# Fitting a minibinder to the helices of a Candida albicans prefoldin subunit

The chemical problem at this site is a long helical surface on which hydrophobic side chains are interspersed with charged and polar ones. A partner has to cover the former without stranding the latter. The target is the tubulin-binding prefolding complex subunit from Candida albicans, and the binder is a 66-residue pair of helices joined by a loop.

Target sequence: MSINSINIHQPPPPSTPREQLEEFKLLKRKLDLLSLQYSQHQIKSNQLVSFRTQLETQYQESLIVKQEFDELNQQPTEEDTREQFEGDEQGYRIYKLIGPVLLPQDHDEAYLNVVKRVEFIEREIESIETKIKEQDKIIRGIKQQLSIQTKTLKEKRMQIEMIITKQ

Starting binder: SPPELFAAFEEYEQRTAELLEELVEIEDGGGGSEEAERRRRRTTAELRAVQRVYARLLDALERLVS

Here is the predicted structure of the unmutated complex.
Amino acid sequence: MSINSINIHQPPPPSTPREQLEEFKLLKRKLDLLSLQYSQHQIKSNQLVSFRTQLETQYQESLIVKQEFDELNQQPTEEDTREQFEGDEQGYRIYKLIGPVLLPQDHDEAYLNVVKRVEFIEREIESIETKIKEQDKIIRGIKQQLSIQTKTLKEKRMQIEMIITKQ
Amino acid sequence: SPPELFAAFEEYEQRTAELLEELVEIEDGGGGSEEAERRRRRTTAELRAVQRVYARLLDALERLVS
């Protein structure tokens, strides 16, 4: 049985200018689709980076609050009296939370809530960083395909040019 | 004219390569700044404009082949 009976389902290589043009059009469409995919993934990556920046700001703010609690928890109770800054709204609040016996449980609960918030934001940042790395990998792959496809399209154009100019 | 058409293809092929290389440079340079984002948007817009010109060149090539 000849190879032709097996290869009936395999198209021959393009040989006419019209067949070469159709292949060129397919390669161009692939390049356009890759360009669109690049833009879509870059937008998503930029959105993730922007969100990470917002979370990093929230993390630092929460960390400052936690550090203030950490410093107060290391101080003797008597040092939290009237000598702390009176005009500072946060200082006044801390004084109230530590001074009155009725607030010891509320102080511990507030500290725990701050610790949980810091830990939550930290986990969210790690999750976002993983997603950004995934997007970067996809984007690098698309850039490589764009470079390859651009060269392939140029080579096909040059083949068509040779065919046409020989006529 | 065929020589002018193929010269145009070469021009836009070169421009496409330059724009893709610029996109790589922007990303490698830490593409998080506002300046980098503006450059990225400008470069992408120019790439799309080049793609539209390329479509017209393809139409001309199709007429030449038929």
């Amino acid at each position: 049985m000849s190879i032709n009976s097996i290869n009936i389902h395999q198209p021959p290589p393009p040989s006419t200018p019209r067949e070469q043009l159709e292949e060129f059009k397919l390669l161009k469409r692939k390049l356009d689709l890759l360009s669109l995919q690049y833009s879509q993934h870059q937008i998503k990556s930029n959105q993730l980076v922007s969100f990470r920046t917002q979370l990093e700001t929230q993390y630092q703010e929460s960390l400052i609050v936690k550090q203030e609690f950490d410093e107060l928890n290391q101080q003797p109770t008597e040092e939290d009296t009237r000598e702390q800054f009176e005009g500072d709204e946060q200082g006044y609040r801390i004084y109230k939370l530590i001074g009155p016996v009725l607030l010891p449980q509320d102080h511990d609960e507030a500290y725990l809530n701050v610790v949980k918030r810091v830990e939550f934001i930290e986990r969210e940042i790690e999750s976002i960083e993983t997603k950004i790395k995934e997007q970067d990998k996809i984007i690098r792959g698309i850039k490589q395909q764009l470079s390859i496809q651009t060269k392939t399209l140029k080579e096909k154009r040059m083949q068509i040019e040779m065919i046409i100019t020989k006529q | 004219s065929p020589p002018e058409l193929f010269a145009a293809f070469e021009e836009y092929e070169q421009r496409t390569a330059e724009l893709l290389e610029e996109l790589v440079e922007i990303e490698d340079g830490g593409g998080g700044s506002e300046e980098a984002e503006r450059r990225r948007r400008r470069t992408t817009a120019e790439l799309r404009a080049v793609q539209r010109v390329y479509a017209r060149l393809l139409d001309a090539l199709e007429r030449l082949v038929s």

However plausible they look, all structures and binding effects here are computed rather than measured. Each step makes substitutions in the incumbent, the best binder so far, and is compared with it.

## Val65His

Val65His is likely a large setback for predicted binding. Near the end of binder helix 2, valine rests against the target's Pro17 and Leu21. With histidine, no reliable pose emerges, perhaps because a bulkier, polar ring suits this nonpolar spot poorly.

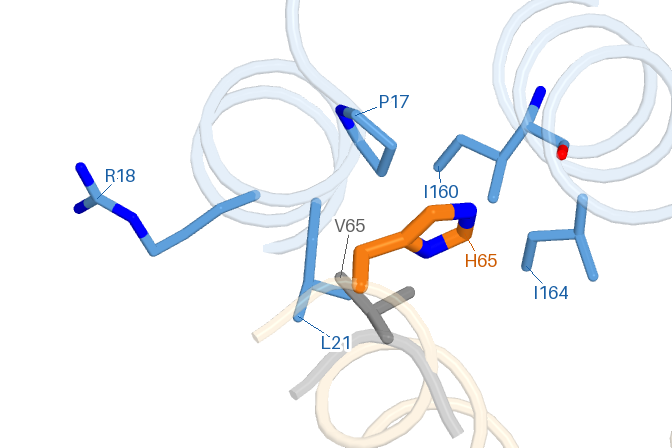
Val65His overlaid on the incumbent's pose near target Pro17 and Leu21, with the old side chain gray, the new one orange and target residues blue. Throughout, dashed lines are the polar contacts of just the one model drawn; the description keeps to bonds found in a majority of the models.

## Glu27Gln

If Glu27Gln is introduced, binding is predicted to improve. The helix 1 glutamate hydrogen-bonds to target Gln42, whereas glutamine packs against it. The binder's Leu23 gains a backbone hydrogen bond to Gln42, and its Val24 reaches target Tyr38. A neutral amide may be easier to bury here than a carboxylate. Gln27 is carried forward.

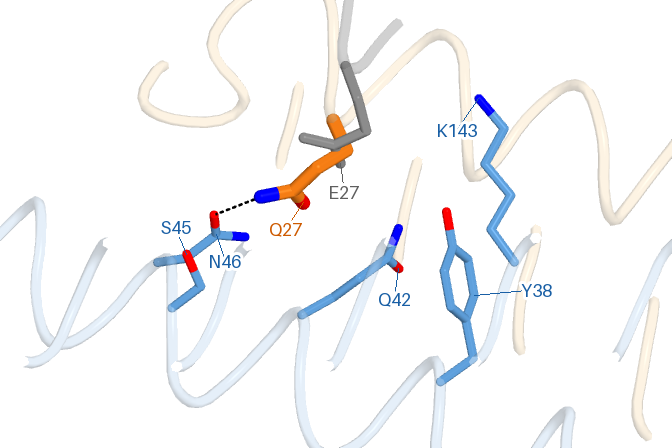
Glu27Gln beside target Tyr38, Gln42 and Lys143.

## Tyr54Arg/Leu64Ile

In silico, Tyr54Arg/Leu64Ile should lower affinity sharply. In helix 2, Tyr54 lies against the target's Phe24, Lys28 and Leu153, and Leu64 against its Ile164. The variant cannot be placed confidently. I suspect the positive charge replacing a ring beside a lysine, but neither substitution is tested alone.

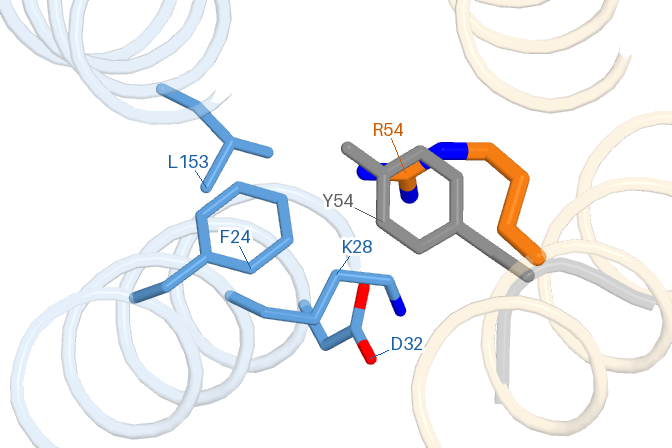
Tyr54Arg overlaid on the incumbent's pose near target Phe24, Lys28 and Leu153.

## Phe6Leu/Glu10Ala

For Phe6Leu/Glu10Ala, predicted affinity is severely compromised. Early in helix 1, Phe6 covers the target's Ile160, Glu161 and Ile164, while Glu10 only grazes its Arg157. No dependable pose remains. Leucine may be too small to replace the ring, though losing the acid could also contribute.

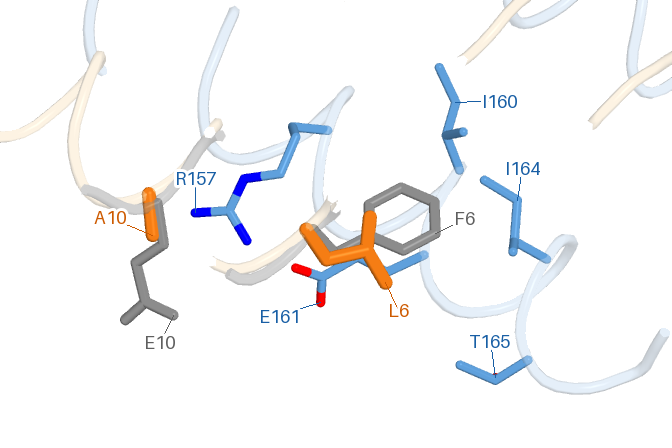
Phe6Leu/Glu10Ala near target Arg157, Ile160, Glu161 and Ile164.

## Phe6His

Phe6His is likely a major setback in the model. The phenylalanine's contacts with target Ile160, Glu161 and Ile164 give way to no trustworthy pose. This single substitution shows that position 6 matters, and suggests that its ring must be hydrophobic as well as flat.

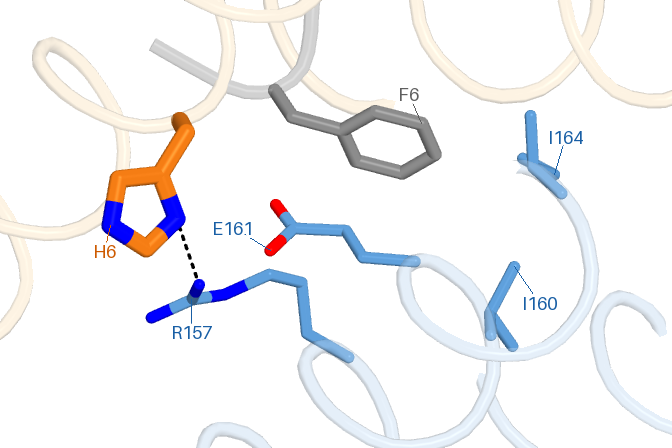
Phe6His near target Ile160, Glu161 and Ile164.

## Gly32Pro/Thr44Asn

With Gly32Pro/Thr44Asn, binding is expected to improve. The loop glycine has no lasting contact, but proline settles against the target's Asn46 and Val49 and may also stiffen the loop. In helix 2, threonine merely brushes target Ser39, while asparagine hydrogen-bonds to it. The credit cannot be divided, and both join the incumbent.

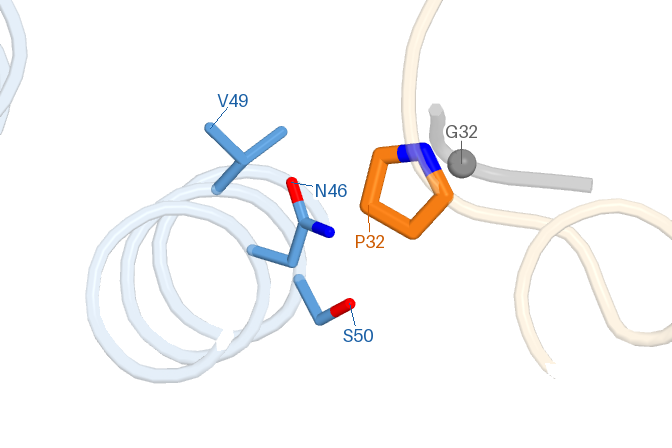
Gly32Pro beside target Asn46, Val49 and Ser50.

## Arg40Ala

In silico, Arg40Ala should lower affinity greatly. This helix 2 arginine only skims the target's Gln42 and Asn46, and alanine still skims Gln42, so direct contacts hardly explain the drop. The effect may be indirect: binder Leu23 loses its hydrogen bond to Gln42, and binder Gln51 loses those to target Lys28 and Asp32.

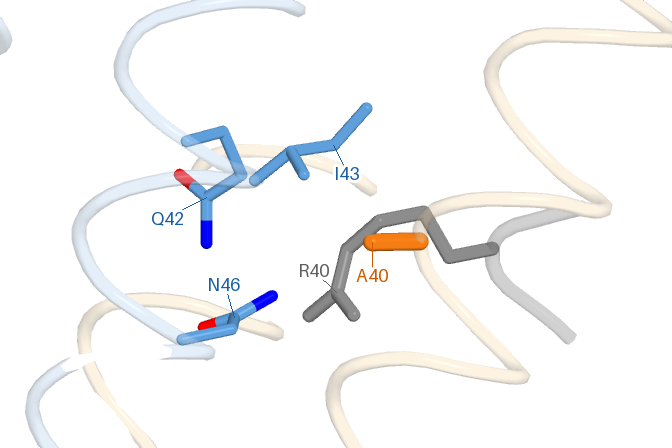
Arg40Ala near target Gln42, Ile43 and Asn46.

## Leu23Val/Gln27Gly

Under Leu23Val/Gln27Gly, predicted affinity is compromised. These helix 1 residues engage the target's Tyr38 and Gln42. Afterwards the pose shifts, valine just reaches target Lys143, and glycine holds no contact. Shorter side chains probably leave this patch uncovered, and glycine may also loosen the helix.

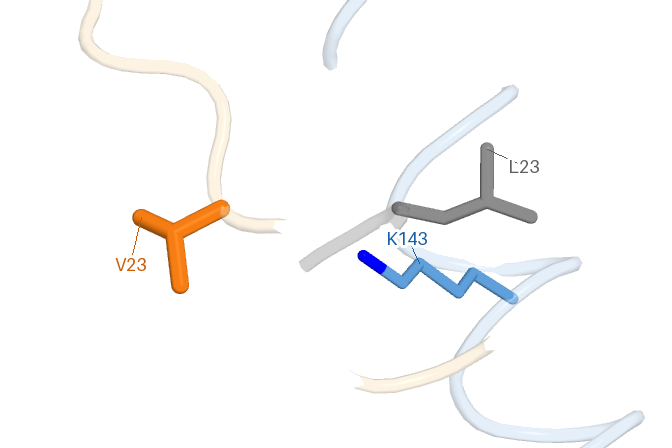
Leu23Val near target Lys143, with the old binder overlaid on the new pose.

## Phe6Asn/Pro32Tyr

Phe6Asn/Pro32Tyr is likely a severe setback for modelled binding. It replaces the binder residues that contact target Glu161 and Ile164 at one end and Asn46 and Val49 at the other, and no credible pose results. Given Phe6His, a polar residue at 6 could be enough, so we learn little about tyrosine in the loop.

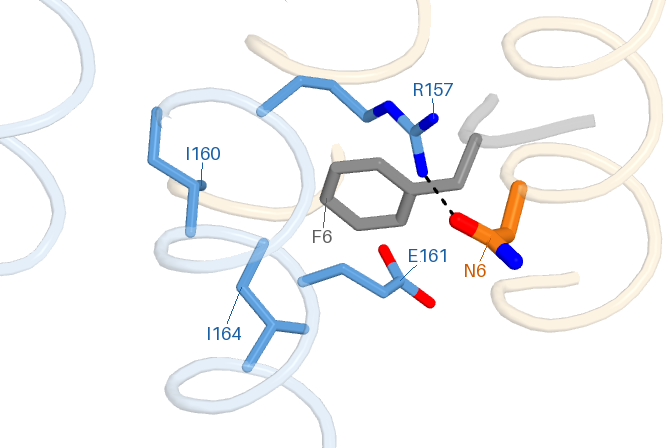
Phe6Asn near target Ile160, Glu161 and Ile164.

## Phe9Met

If Phe9Met is introduced, predicted binding stays about the same. In helix 1, methionine lies against the target's Phe24 and Arg157, just as phenylalanine does. A sizeable nonpolar side chain apparently suffices, aromatic or not. The incumbent keeps Phe9.

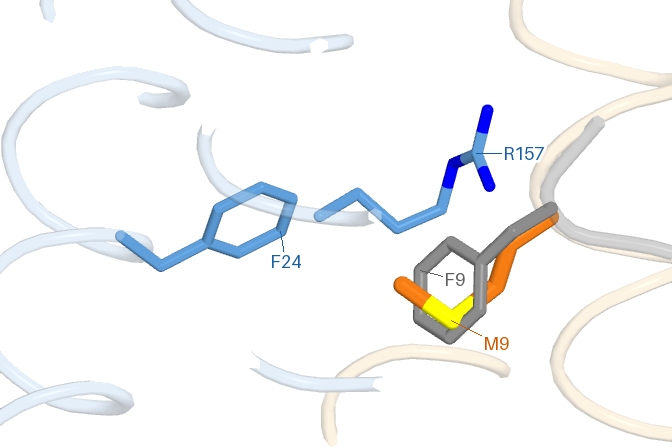
Phe9Met beside target Phe24 and Arg157.

## Phe6Tyr/Phe9Asp

In silico, Phe6Tyr/Phe9Asp should cut affinity steeply. Tyrosine leaves the target's Glu161 and Ile164 and scarcely reaches its Thr165. Aspartate forms a salt bridge with target Arg157, but gives up Phe24 and sits near the like-charged Glu161. The pose moves, and the binder's Leu20 and Leu23 lose their contacts. The ion pair seems poor compensation for lost hydrophobic packing.

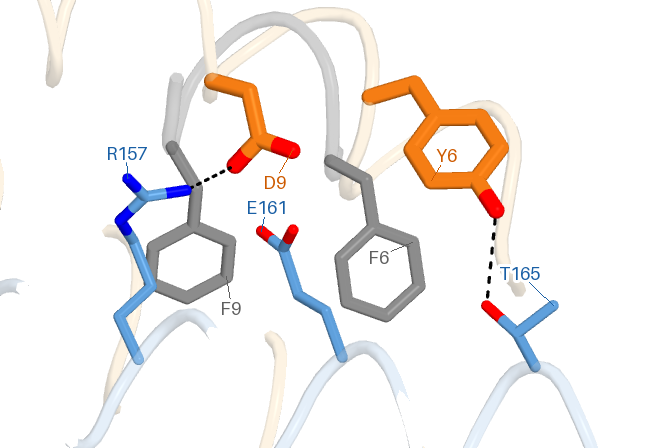
Phe6Tyr/Phe9Asp near target Arg157, Glu161 and Thr165, with the old binder overlaid on the new pose.

## Leu58Gly/Leu61Gln

For Leu58Gly/Leu61Gln, computed affinity is badly compromised. In helix 2, Leu58 covers the target's Phe24 and Lys28, and Leu61 its Leu21, Phe24 and Ile160. The variant has no convincing pose. Removing one side chain and making the other polar presumably breaks up this hydrophobic cluster.

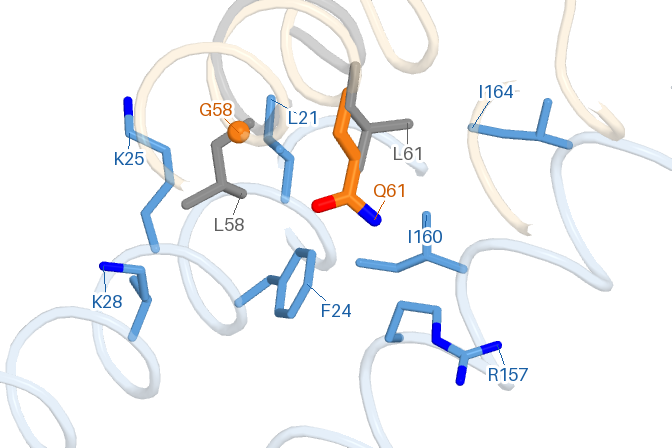
Leu58Gly/Leu61Gln overlaid on the incumbent's pose near target Leu21, Phe24, Lys28 and Ile160.

## Leu47Tyr

Leu47Tyr is likely a setback for predicted binding. The helix 2 leucine hardly meets target Ser35, while tyrosine packs against it. However, the binder's Val24, Gln27 and Asn44 lose contacts with target Tyr38, Gln42 and Ser39, respectively. The larger ring may prop the neighboring interface apart.

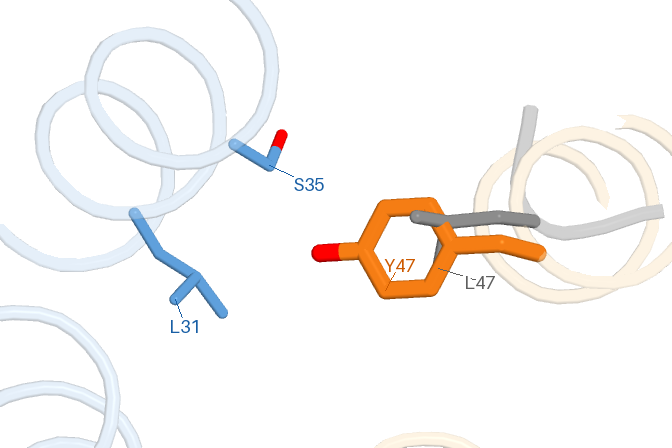
Leu47Tyr beside target Leu31 and Ser35.

## Arg40Gln

With Arg40Gln, binding is expected to stay about the same. Glutamine hydrogen-bonds to the target's Gln42 and Asn46, which arginine only skims. Set beside Arg40Ala, this suggests that the position needs a long polar side chain, but not a charge. The incumbent keeps Arg40.

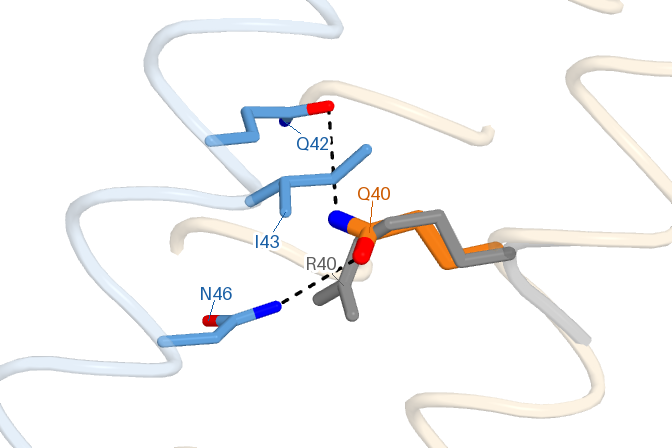
Arg40Gln beside target Gln42, Ile43 and Asn46.

## Arg38Ala/Arg63Ala

In silico, Arg38Ala/Arg63Ala should leave affinity essentially unaltered. Neither helix 2 position makes steady contact with the target, before or after, which probably explains the tolerance. The incumbent stands.

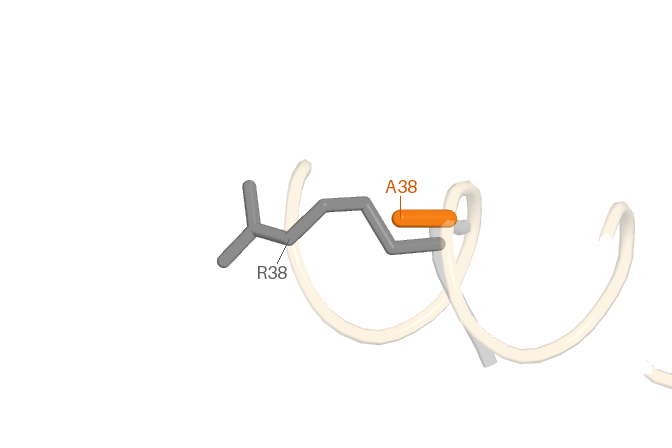
Arg38Ala, with no target residue close enough to be drawn.

## Leu23Ala/Val24Gly

For Leu23Ala/Val24Gly, predicted affinity is compromised. Both binder residues originally lean on target Tyr38, with Leu23 also hydrogen-bonding to Gln42 and Val24 meeting Lys143. In the shifted pose, alanine makes a backbone hydrogen bond to Lys143 and glycine only grazes it. As with Leu23Val/Gln27Gly, the likely cost is uncovering Tyr38.

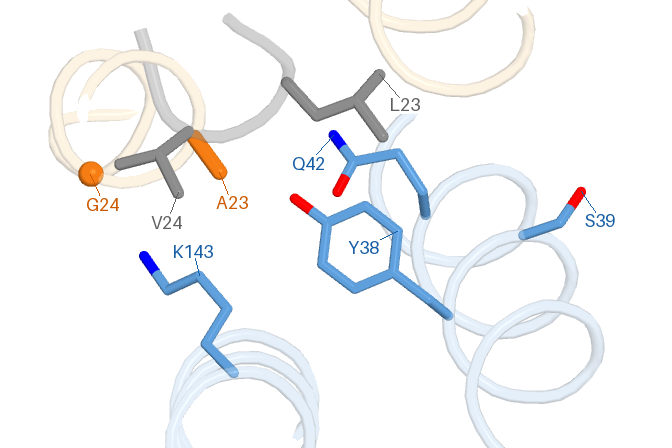
Leu23Ala/Val24Gly near target Tyr38, Gln42 and Lys143.

## Leu47Val/Ala55Arg

Leu47Val/Ala55Arg is likely a setback in the model. In helix 2, Leu47 lightly touches target Ser35 and Ala55 target Lys28, and neither replacement keeps a steady contact. Binder Gln51 also loses its hydrogen bonds to both. Valine's weaker helix propensity or repulsion between arginine and Lys28 might be responsible, but the contacts do not decide it.

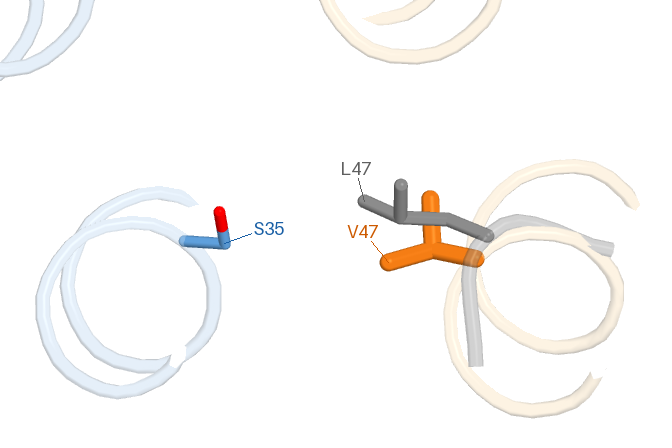
Leu47Val near target Ser35.

## The resulting design

The best design overall is Glu27Gln/Gly32Pro/Thr44Asn. It is predicted to bind better than the start, with a confidently modelled interface.

Final binder: SPPELFAAFEEYEQRTAELLEELVEIQDGGGPSEEAERRRRRTNAELRAVQRVYARLLDALERLVS

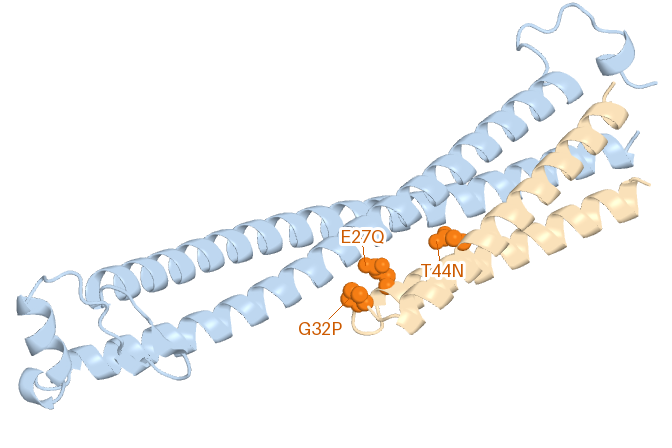
The whole final complex, with the target pale blue, the binder pale orange and side chains that differ from the start as orange spheres.

## What the target wants from a binder

The predictions favor a hydrophobic anchor over the target's Pro17, Leu21, Phe24, Ile160 and Ile164. Single substitutions support the binder's Phe6 and Val65, and paired ones point to Tyr54, Leu58 and Leu61. Binder position 9 accepts phenylalanine or methionine.

Further along, they favor the bulk of binder Leu23 and Val24 over target Tyr38, neutral Gln27 against target Gln42, and a long polar residue at binder position 40. The binder's Pro32 and Asn44 help as a pair, meeting target Val49 and Ser39. Leucine is preferred at binder position 47, while the binder's Arg38 and Arg63 appear dispensable.

The models argue against putting polar or charged groups in the anchor, shortening the side chains over target Tyr38, or accepting one new contact at the expense of its neighbors.